# Tuning an antibody Fv against 5-hydroxyisourate hydrolase

A loop isoleucine marks this site on 5-hydroxyisourate hydrolase from Candidatus Pelagibacterales, offering a hydrophobic side chain that both chains of the starting antibody Fv touch. Every structure here is computed, and every binding outcome is inferred from those structures, with nothing measured.

Target: MSNGYLTTHVLDIYNGTPGKGIKGEIYIIENNKKNKIKEFNLNNEGRSESPILNKEEFRIGKYELVFYCGEYFKKFTNIKEPFFIDDVIIRFGINDTDQHYHVPLLVSPWSYSTYRGS

Starting binder: VH: QVQLVQSGAEVRKPGASVTVSCKTSGYSFDEAFIVWVRQAPGQGLEWMGVIIVVVDQTYFAQKFKGRVTLTRDTSTSTVFMELSSLRSDDTAIYYCAREEWLRISSGEVLVPKFWGQGTLVTVSS VL: DIVMTQSPLSLPVTPGEAASISCRSSQSRVNPFGYSRLDWYLQKPGQSPQLLIYLASNRATGVPHRFSGSGSGTEFTLKISRVEAEDVGVYYCMQAGLYSTFGQGTKVEIK

Modelled complex:
């Protein structure tokens, strides 16, 4: 059983607010194939209510987070579609099952940034 | 407690550049959004730009694009504002401010809350 | 750029009287969340700006209840129900976001 876990935090830097209600998915990448692990929704603070991955789900491997920002921007901006930054896909690796991995997303319709947070 | 301490007053000639530093304490520097605002003598506040420290990403008011550079040094928890090609109308007090997440009924929003003491930059021949 | 226009620019008051400052935005400030990204600041003489009101109507921590903000869309108002001597200074509205813009300021002073 792993002691580490995976979390995220999405900030809508265009509006200066959390990414409230953004839908997301997480996949594991095995043999060049993506297999969906689960879906999640971000709460009022732009976070998942529980870790995206923990316990048996949290294993060494390559992963892909998908954030459905396009439908969010359609609801929460007056910008004409299609958005320059639409849905956001982040591929990353976990190589230590005893660590907390935090994958934040700073997103606007014109740019995004991600990094390993804490 | 969040504190922002700015570098001291500067005097420059037209055409030169100036750098103002803003040292932060209290919270993790990497999480900071640092806004820069200036105020010419007898005038109002003018928003210049912002740096998102963790990703070193900057956004500027159109008036200042091409002349303002914002950088950070994580080892000293310091943000730097450089203004180039100075003109006499750049004479002003320059403030840094840290944005903070403040609660509302449906979540939170990001708002400039903690301000540095200001740095007078004088541009004269 | 969004232009923020304040009125009046100068507001002499007698202590104990109410004061009202308006701020008009060149573009609507209601976002799809249903709230307005408009903040109010006070700059007391010789001091840095301090936050009073955020999101049009929310008082910042430690701000006296005599300060209230209202409005949405393009029209916003800051009211001081009973002005005190410590309230003198310049009041600024600011439209907030990734890119922000201040109004011209309203100087409140004791007459």
């Amino acid at each position: 059983m792993s002691n580490g876990y995976l979390t995220t935090h999405v900030l809508d830097i265009y509006n200066g607010t959390p990414g409230k209600g953004i839908k997301g998915e997480i996949y594991i990448i095995e043999n060049n194939k993506k297999n969906k692990i689960k879906e999640f929704n971000l709460n009022n603070e732009g976070r998942s209510e529980s870790p995206i991955l923990n316990k048996e789900e949290f294993r060494i491997g390559k992963y892909e987070l998908v954030f459905y920002c396009g439908e969010y921007f359609k609801k929460f901006t007056n910008i004409k579609e299609p958005f320059f930054i639409d849905d956001v896909i982040i591929r990353f690796g976990i190589n230590d099952t005893d660590q907390h991995y935090h994958v934040p997303l700073l997103v606007s319709p014109w740019s995004y940034s991600t990094y390993r947070g804490s | 407690q969040v504190q922002l301490v700015q570098s001291g007053a500067e005097v420059r000639k037209p055409g030169a550049s100036v750098t103002v530093s803003c040292k932060t304490s209290g919270y993790s520097f990497d999480e900071a959004f640092i806004v820069w605002v200036r105020q010419a003598p007898g005038q109002g506040l003018e928003w210049m730009g912002v740096i998102i420290v963790v990703v070193d990403q900057t956004y500027f008011a159109q008036k200042f694009k091409g002349r303002v550079t914002l950088t950070r040094d994580t080892s000293t928890s310091t943000v730097f504002m450089e203004l180039s090609s100075l003109r006499s109308d750049d004479t002003a007090i320059y403030y840094c401010a840290r944005e903070e997440w403040l609660r509302i009924s449906s979540g939170e929003v990001l708002v400039p809350k903690f301000w540095g003491q200001g740095t007078l930059v004088t541009v004269s021949s | 750029d969004i232009v923020m226009t304040q009125s009046p620019l100068s507001l002499p008051v007698t202590p104990g009287e109410a004061a009202s400052i308006s701020c008009r935005s060149s573009q609507s400030r209601v976002n799809p969340f249903g709230y307005s990204r408009l903040d109010w600041y006070l700059q007391k003489p010789g001091q840095s700006p301090q936050l009073l009101i955020y999101l049009a109507s929310n008082r910042a921590t430690g701000v006296p209840h005599r300060f209230s903000g209202s409005g949405s869309g393009t029209e916003f108002t800051l009211k001081i129900s009973r002005v005190e001597a410590e309230d003198v200074g310049v009041y600024y509205c600011m439209q907030a976001g990734l890119y922000s813009t201040f109004g011209q300021g309203t100087k409140v002073e004791i007459k």

Numbering runs sequentially along each chain and follows no antibody convention. The isoleucine is target Ile13, surrounded by heavy-chain Phe33, Ile52 and Tyr59 and light-chain Leu98. Each round is compared with the parent sequence, meaning the best design so far.

## Round 1: light-chain L98Y

Per the model, light-chain L98Y probably lowers affinity for the target. Leu98, in CDR-L3, rests against target Ile13, whereas the tyrosine variant cannot be placed reliably. A larger, more polar ring may fit poorly here. The parent sequence stays.

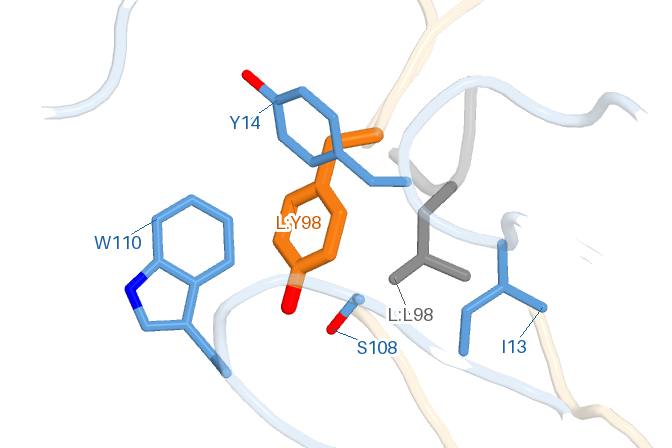
Light-chain L98Y, with the old side chain gray, the new one orange, and target Ile13, Tyr14, Ser108 and Trp110 blue. Here and below, any dashes link polar atoms that lie close in one sampled model; only those that persist from model to model count as bonds in the text.

## Round 2: heavy-chain E108M, light-chain F33D

Once heavy-chain E108M and light-chain F33D are made, the binder is predicted to bind far more tightly. In CDR-H3, Met108 keeps the glutamate's contact with target Pro18 and removes a negative charge near target Glu45, plausibly easing repulsion.

In CDR-L1, Asp33 gives up the phenylalanine's packing on target Tyr72 and Phe76 and only grazes target Thr17. Light-chain Val30 now reaches target Phe76, and light-chain Pro32 reaches target Asn15. This round cannot divide the credit, and both changes carry forward.

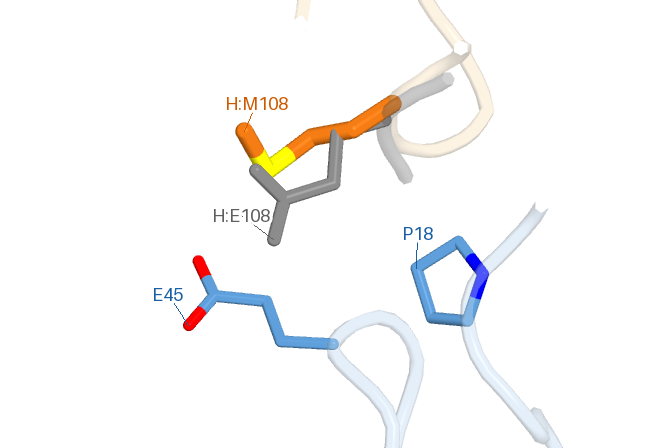
Heavy-chain E108M with target Pro18 and Glu45.

## Round 3: heavy-chain Y59G and S106W, light-chain L98R

The predicted effect on affinity of heavy-chain Y59G and S106W with light-chain L98R is strongly detrimental. In the parent sequence, Tyr59 of CDR-H2 lies on target Ile13 and hydrogen-bonds to Ser111, while Ser106 of CDR-H3 skims target Lys20 and Asn44. Light-chain Leu98 contacts target Ile13 and Tyr14, with a backbone hydrogen bond to the latter.

The variant has no dependable pose and is dropped. Losing a ring and adding a charge beside target Ile13 could both be costly.

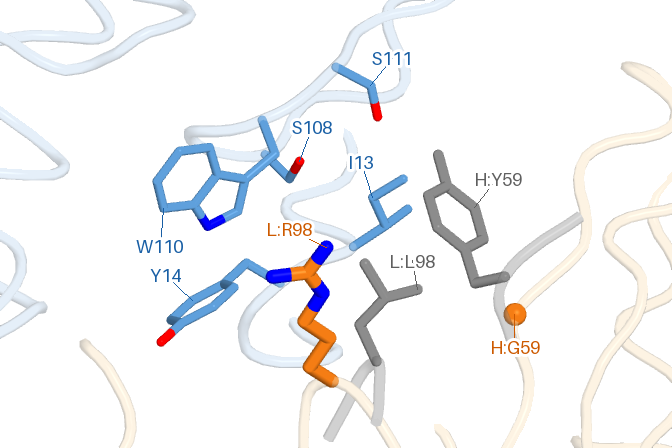
Light-chain L98R and heavy-chain Y59G with target Ile13, Tyr14, Ser108, Trp110 and Ser111.

## Round 4: light-chain D33F

Per the model, light-chain D33F probably lowers affinity by a large margin. The aspartate's faint touch on target Thr17 gives way to a ring against target Phe76, and light-chain Val30 loses its own contact there, suggesting that the two compete. Asp33 stays, and this reversal shows that it matters in the parent sequence from round 2.

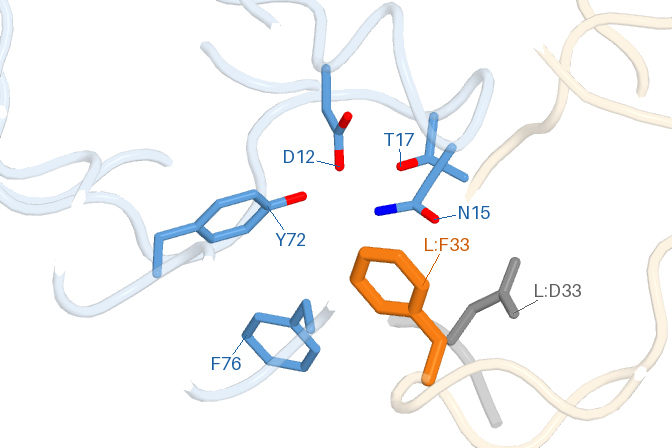
Light-chain D33F with target Asp12, Asn15, Thr17, Tyr72 and Phe76.

## Round 5: heavy-chain V55T, Y59F and L110R

With heavy-chain V55T, Y59F and L110R in place, the binder is expected to bind about as before. Thr55 in CDR-H2 retains target Ser113 and Tyr115 but loses Leu106. Heavy-chain Phe59 still covers target Ile13 without the hydrogen bond to Ser111, while heavy-chain Gln57 gains one to target Ser113.

In CDR-H3, Arg110 preserves the leucine's packing and backbone hydrogen bond with target Gly16 and adds a bond to the Ile13 backbone. Gains and losses may cancel, and the parent sequence stays.

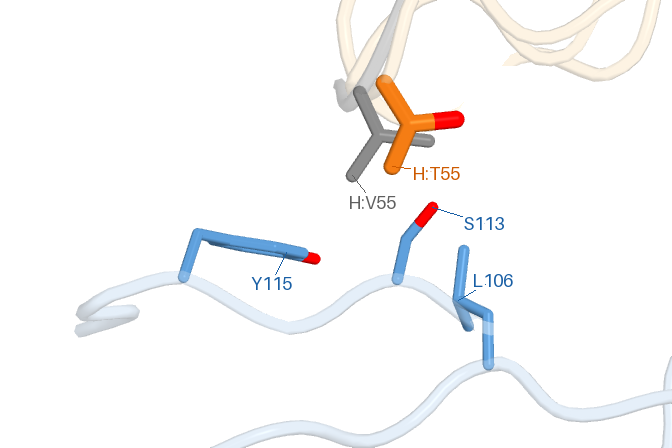
Heavy-chain V55T with target Leu106, Ser113 and Tyr115.

## Round 6: heavy-chain M108S, light-chain R29Y and N58L

The computed effect on affinity of heavy-chain M108S with light-chain R29Y and N58L is beneficial. Heavy-chain Met108 presses on target Pro18, whereas serine only brushes Gly16, Thr17 and Pro18. In CDR-L1, Arg29 lies against target Tyr14, but tyrosine finds no lasting contact. Neither residue at position 58 in CDR-L2 has one either.

These contacts do not explain the gain. All three changes enter the parent sequence.

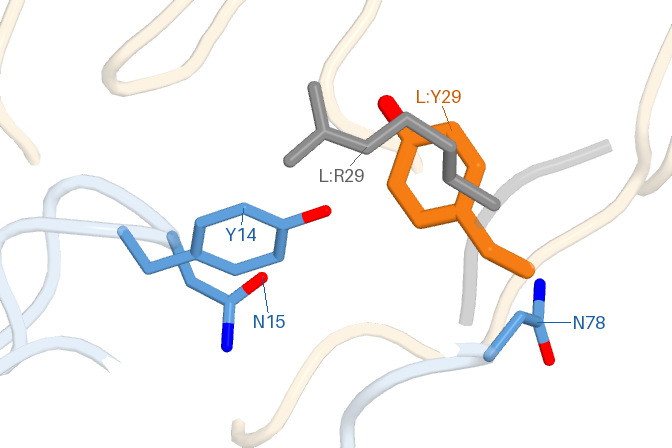
Light-chain R29Y with target Tyr14, Asn15 and Asn78.

## Round 7: light-chain D33F

Per the model, light-chain D33F probably boosts affinity greatly on this parent sequence, and it is kept. Asp33 scarcely reaches target Thr17 and Lys20, but the ring settles against Thr17, Pro18, Lys20 and Asn44.

Heavy-chain Ile52 takes over target Leu106 from heavy-chain Val55, heavy-chain Ser106 gains a backbone hydrogen bond to target Asn44, and light-chain Asn31 meets target Thr17. Heavy-chain Arg103 loses a salt bridge with target Glu45, and light-chain Arg37 loses its bond to the target Asn15 backbone.

The same change loses in round 4, so its value depends on the changes from round 6. Shrinking heavy-chain residue 108 may free room at target Pro18 for the ring, though no variant tests that alone.

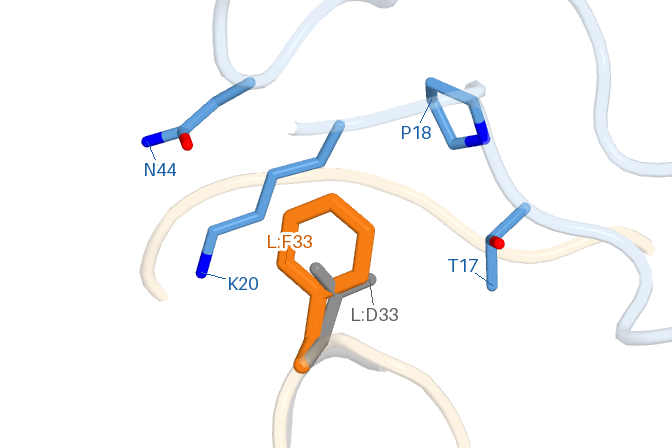
Light-chain D33F with target Thr17, Pro18, Lys20 and Asn44.

## Round 8: heavy-chain L110F, light-chain L98E

Once heavy-chain L110F and light-chain L98E are introduced, modelled binding is far looser. In the parent sequence, heavy-chain Leu110 pairs with the target Gly16 backbone, and light-chain Leu98 nestles against target Ile13, Tyr14 and Trp110. The variant yields no trustworthy pose and is set aside. A carboxylate in that hydrophobic patch is a likely liability, although the added ring may contribute.

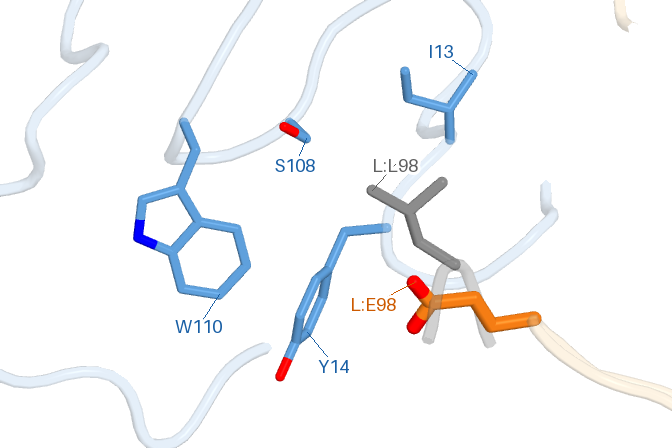
Light-chain L98E with target Ile13, Tyr14, Ser108 and Trp110.

## Round 9: light-chain G97A

The expected effect on affinity of light-chain G97A is detrimental. Glycine and alanine both make only marginal contact with target Tyr14. Light-chain Tyr29 gains target Asn78, but light-chain Leu98 comes off target Ile13. The extra methyl may shift CDR-L3 enough to displace that leucine. Glycine stays.

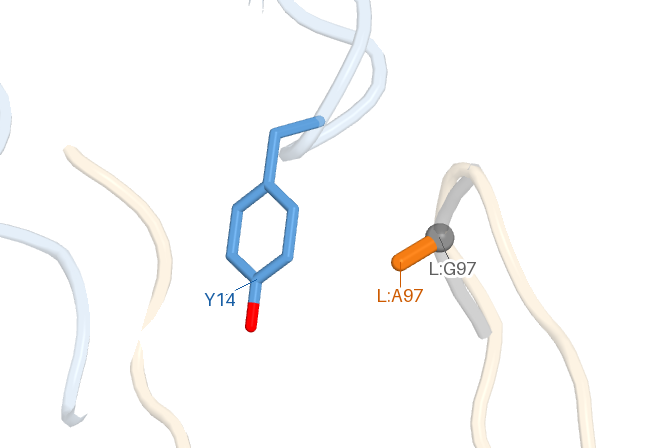
Light-chain G97A with target Tyr14.

## Round 10: heavy-chain W101L, light-chain P32A

Per the model, heavy-chain W101L with light-chain P32A probably lowers affinity sharply. Trp101 in CDR-H3 spans target Leu11, Gly16, Thr17 and Pro18, while leucine merely grazes Leu11. Pro32 in CDR-L1 contacts target Asn15, Tyr72 and Phe76, while alanine retains only Phe76.

Light-chain Asn31 also leaves target Thr17, and the hydrogen bond from light-chain Arg37 to target Asn15 moves to that residue's backbone. Reduced packing at either changed position could explain the result, and neither change is kept.

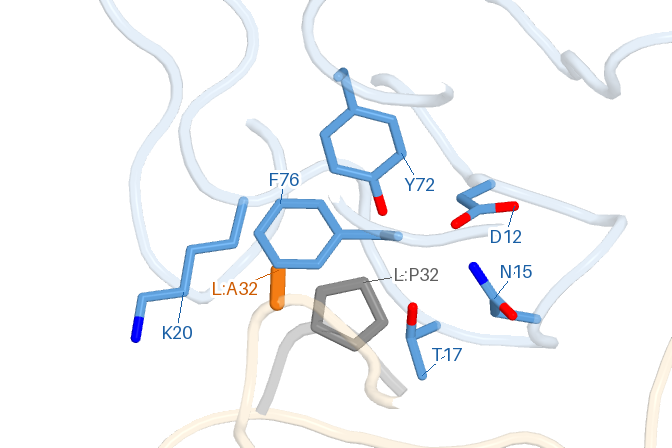
Light-chain P32A with target Asp12, Asn15, Thr17, Lys20, Tyr72 and Phe76.

## Round 11: heavy-chain Y59M and L110P

With heavy-chain Y59M and L110P, the binder is predicted to hold the target much more loosely. No reliable pose emerges, so the causes are conjecture. Methionine lacks the ring that lies on target Ile13 and Ser111, and proline, with no amide hydrogen, could disrupt backbone pairing with target Gly16. The parent sequence stays.

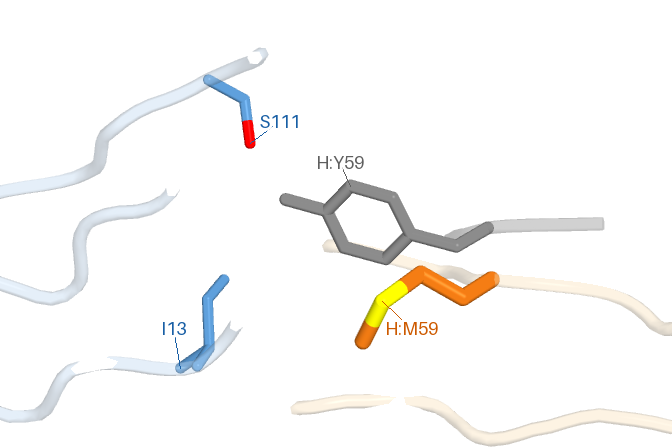
Heavy-chain Y59M with target Ile13 and Ser111.

## Round 12: heavy-chain V54I

No appreciable effect on affinity is expected from heavy-chain V54I. Both side chains at this CDR-H2 position lean on target Tyr115, so the extra carbon seems tolerated without finding a new partner. Valine stays.

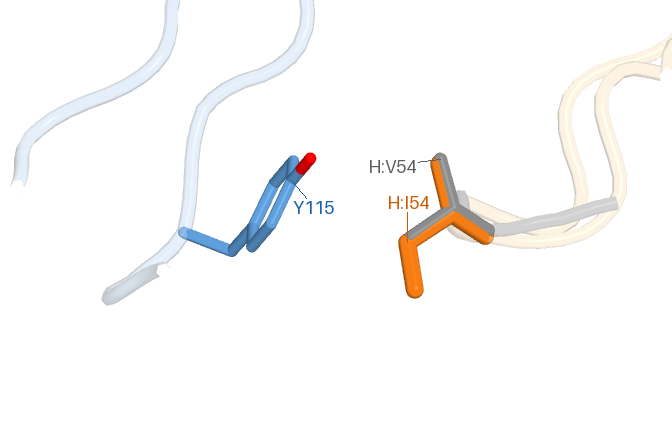
Heavy-chain V54I with target Tyr115.

## Round 13: heavy-chain I52T, Y59R and S106A

Per the model, heavy-chain I52T, Y59R and S106A together probably lower affinity a great deal. Thr52 in CDR-H2 loses target Ile13 and hardly reaches Leu106. Heavy-chain Arg59 only brushes target Ile13 and loses Ser111. Heavy-chain Ala106 preserves the backbone hydrogen bond to target Asn44.

Elsewhere, heavy-chain Val55 regains target Leu106, heavy-chain Gln57 bonds to target Ser111, and light-chain Arg37 switches its bond from target Asn15 to the Tyr14 backbone. Light-chain Ser28 and Pro32 lose target Asn78 and Tyr72, respectively. Thinner hydrophobic cover on target Ile13 is a plausible cause, and the changes are dropped.

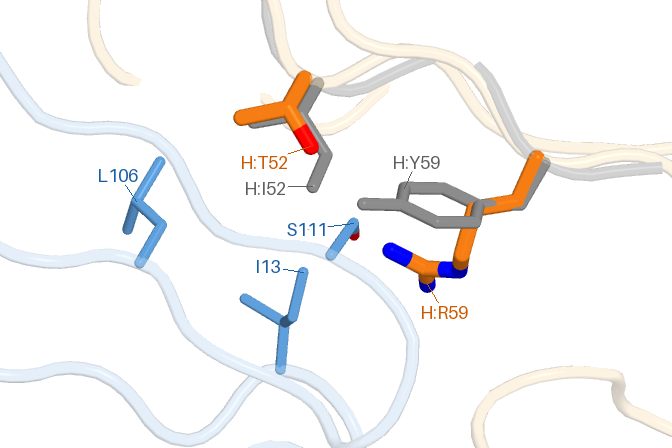
Heavy-chain Y59R and I52T with target Ile13, Leu106 and Ser111.

## Round 14: heavy-chain Y59N, light-chain P32L

Once heavy-chain Y59N and light-chain P32L are made, computed binding is far weaker. The variant cannot be positioned with confidence. Asparagine may be too small and polar to cover target Ile13, and leucine may reshape the loop where proline meets target Asn15, Tyr72 and Phe76. Neither change carries forward.

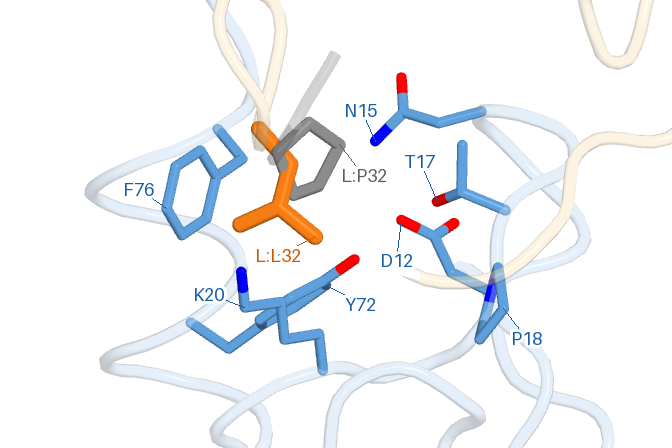
Light-chain P32L with target Asp12, Asn15, Thr17, Pro18, Lys20, Tyr72 and Phe76.

## The resulting design

The best design comes from round 7: VH: QVQLVQSGAEVRKPGASVTVSCKTSGYSFDEAFIVWVRQAPGQGLEWMGVIIVVVDQTYFAQKFKGRVTLTRDTSTSTVFMELSSLRSDDTAIYYCAREEWLRISSGSVLVPKFWGQGTLVTVSS VL: DIVMTQSPLSLPVTPGEAASISCRSSQSYVNPFGYSRLDWYLQKPGQSPQLLIYLASLRATGVPHRFSGSGSGTEFTLKISRVEAEDVGVYYCMQAGLYSTFGQGTKVEIK

It differs from the start by heavy-chain E108S and light-chain R29Y and N58L, with light-chain Phe33 restored. Its interface is modelled with confidence, and it is predicted to bind far better than the start.

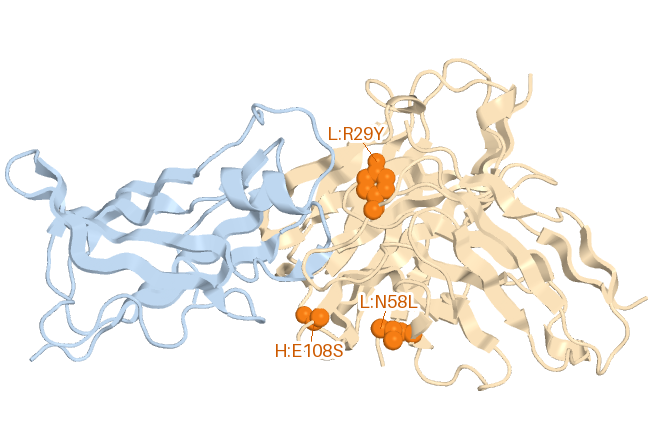
The final complex, with the target pale blue, the binder pale orange and the side chains that differ from the start as orange spheres.

## What this target wants

The predictions favor hydrophobic cover around target Ile13, supplied by heavy-chain Phe33, Ile52 and Tyr59 and light-chain Leu98, with glycine preceding that leucine. At heavy-chain position 59, phenylalanine appears tolerated, while every nonaromatic replacement fares badly, though always alongside other changes.

Along target Asn15 to Pro18, they favor the broad ring of heavy-chain Trp101 together with light-chain Pro32. Backbone pairing with target Gly16 comes from heavy-chain position 110, where leucine and arginine both serve. Target Tyr115 accepts valine or isoleucine at heavy-chain position 54.

Light-chain position 33 depends on its surroundings. Aspartate beats phenylalanine while heavy-chain Met108 occupies target Pro18, but phenylalanine wins in the later background with heavy-chain Ser108, where its ring reaches that proline.

The predictions disfavor tyrosine at light-chain position 98 and alanine at 97. On the less certain evidence of combined changes, they also argue against charge at light-chain position 98, proline at heavy-chain position 110, and smaller or more polar replacements for the main packing residues.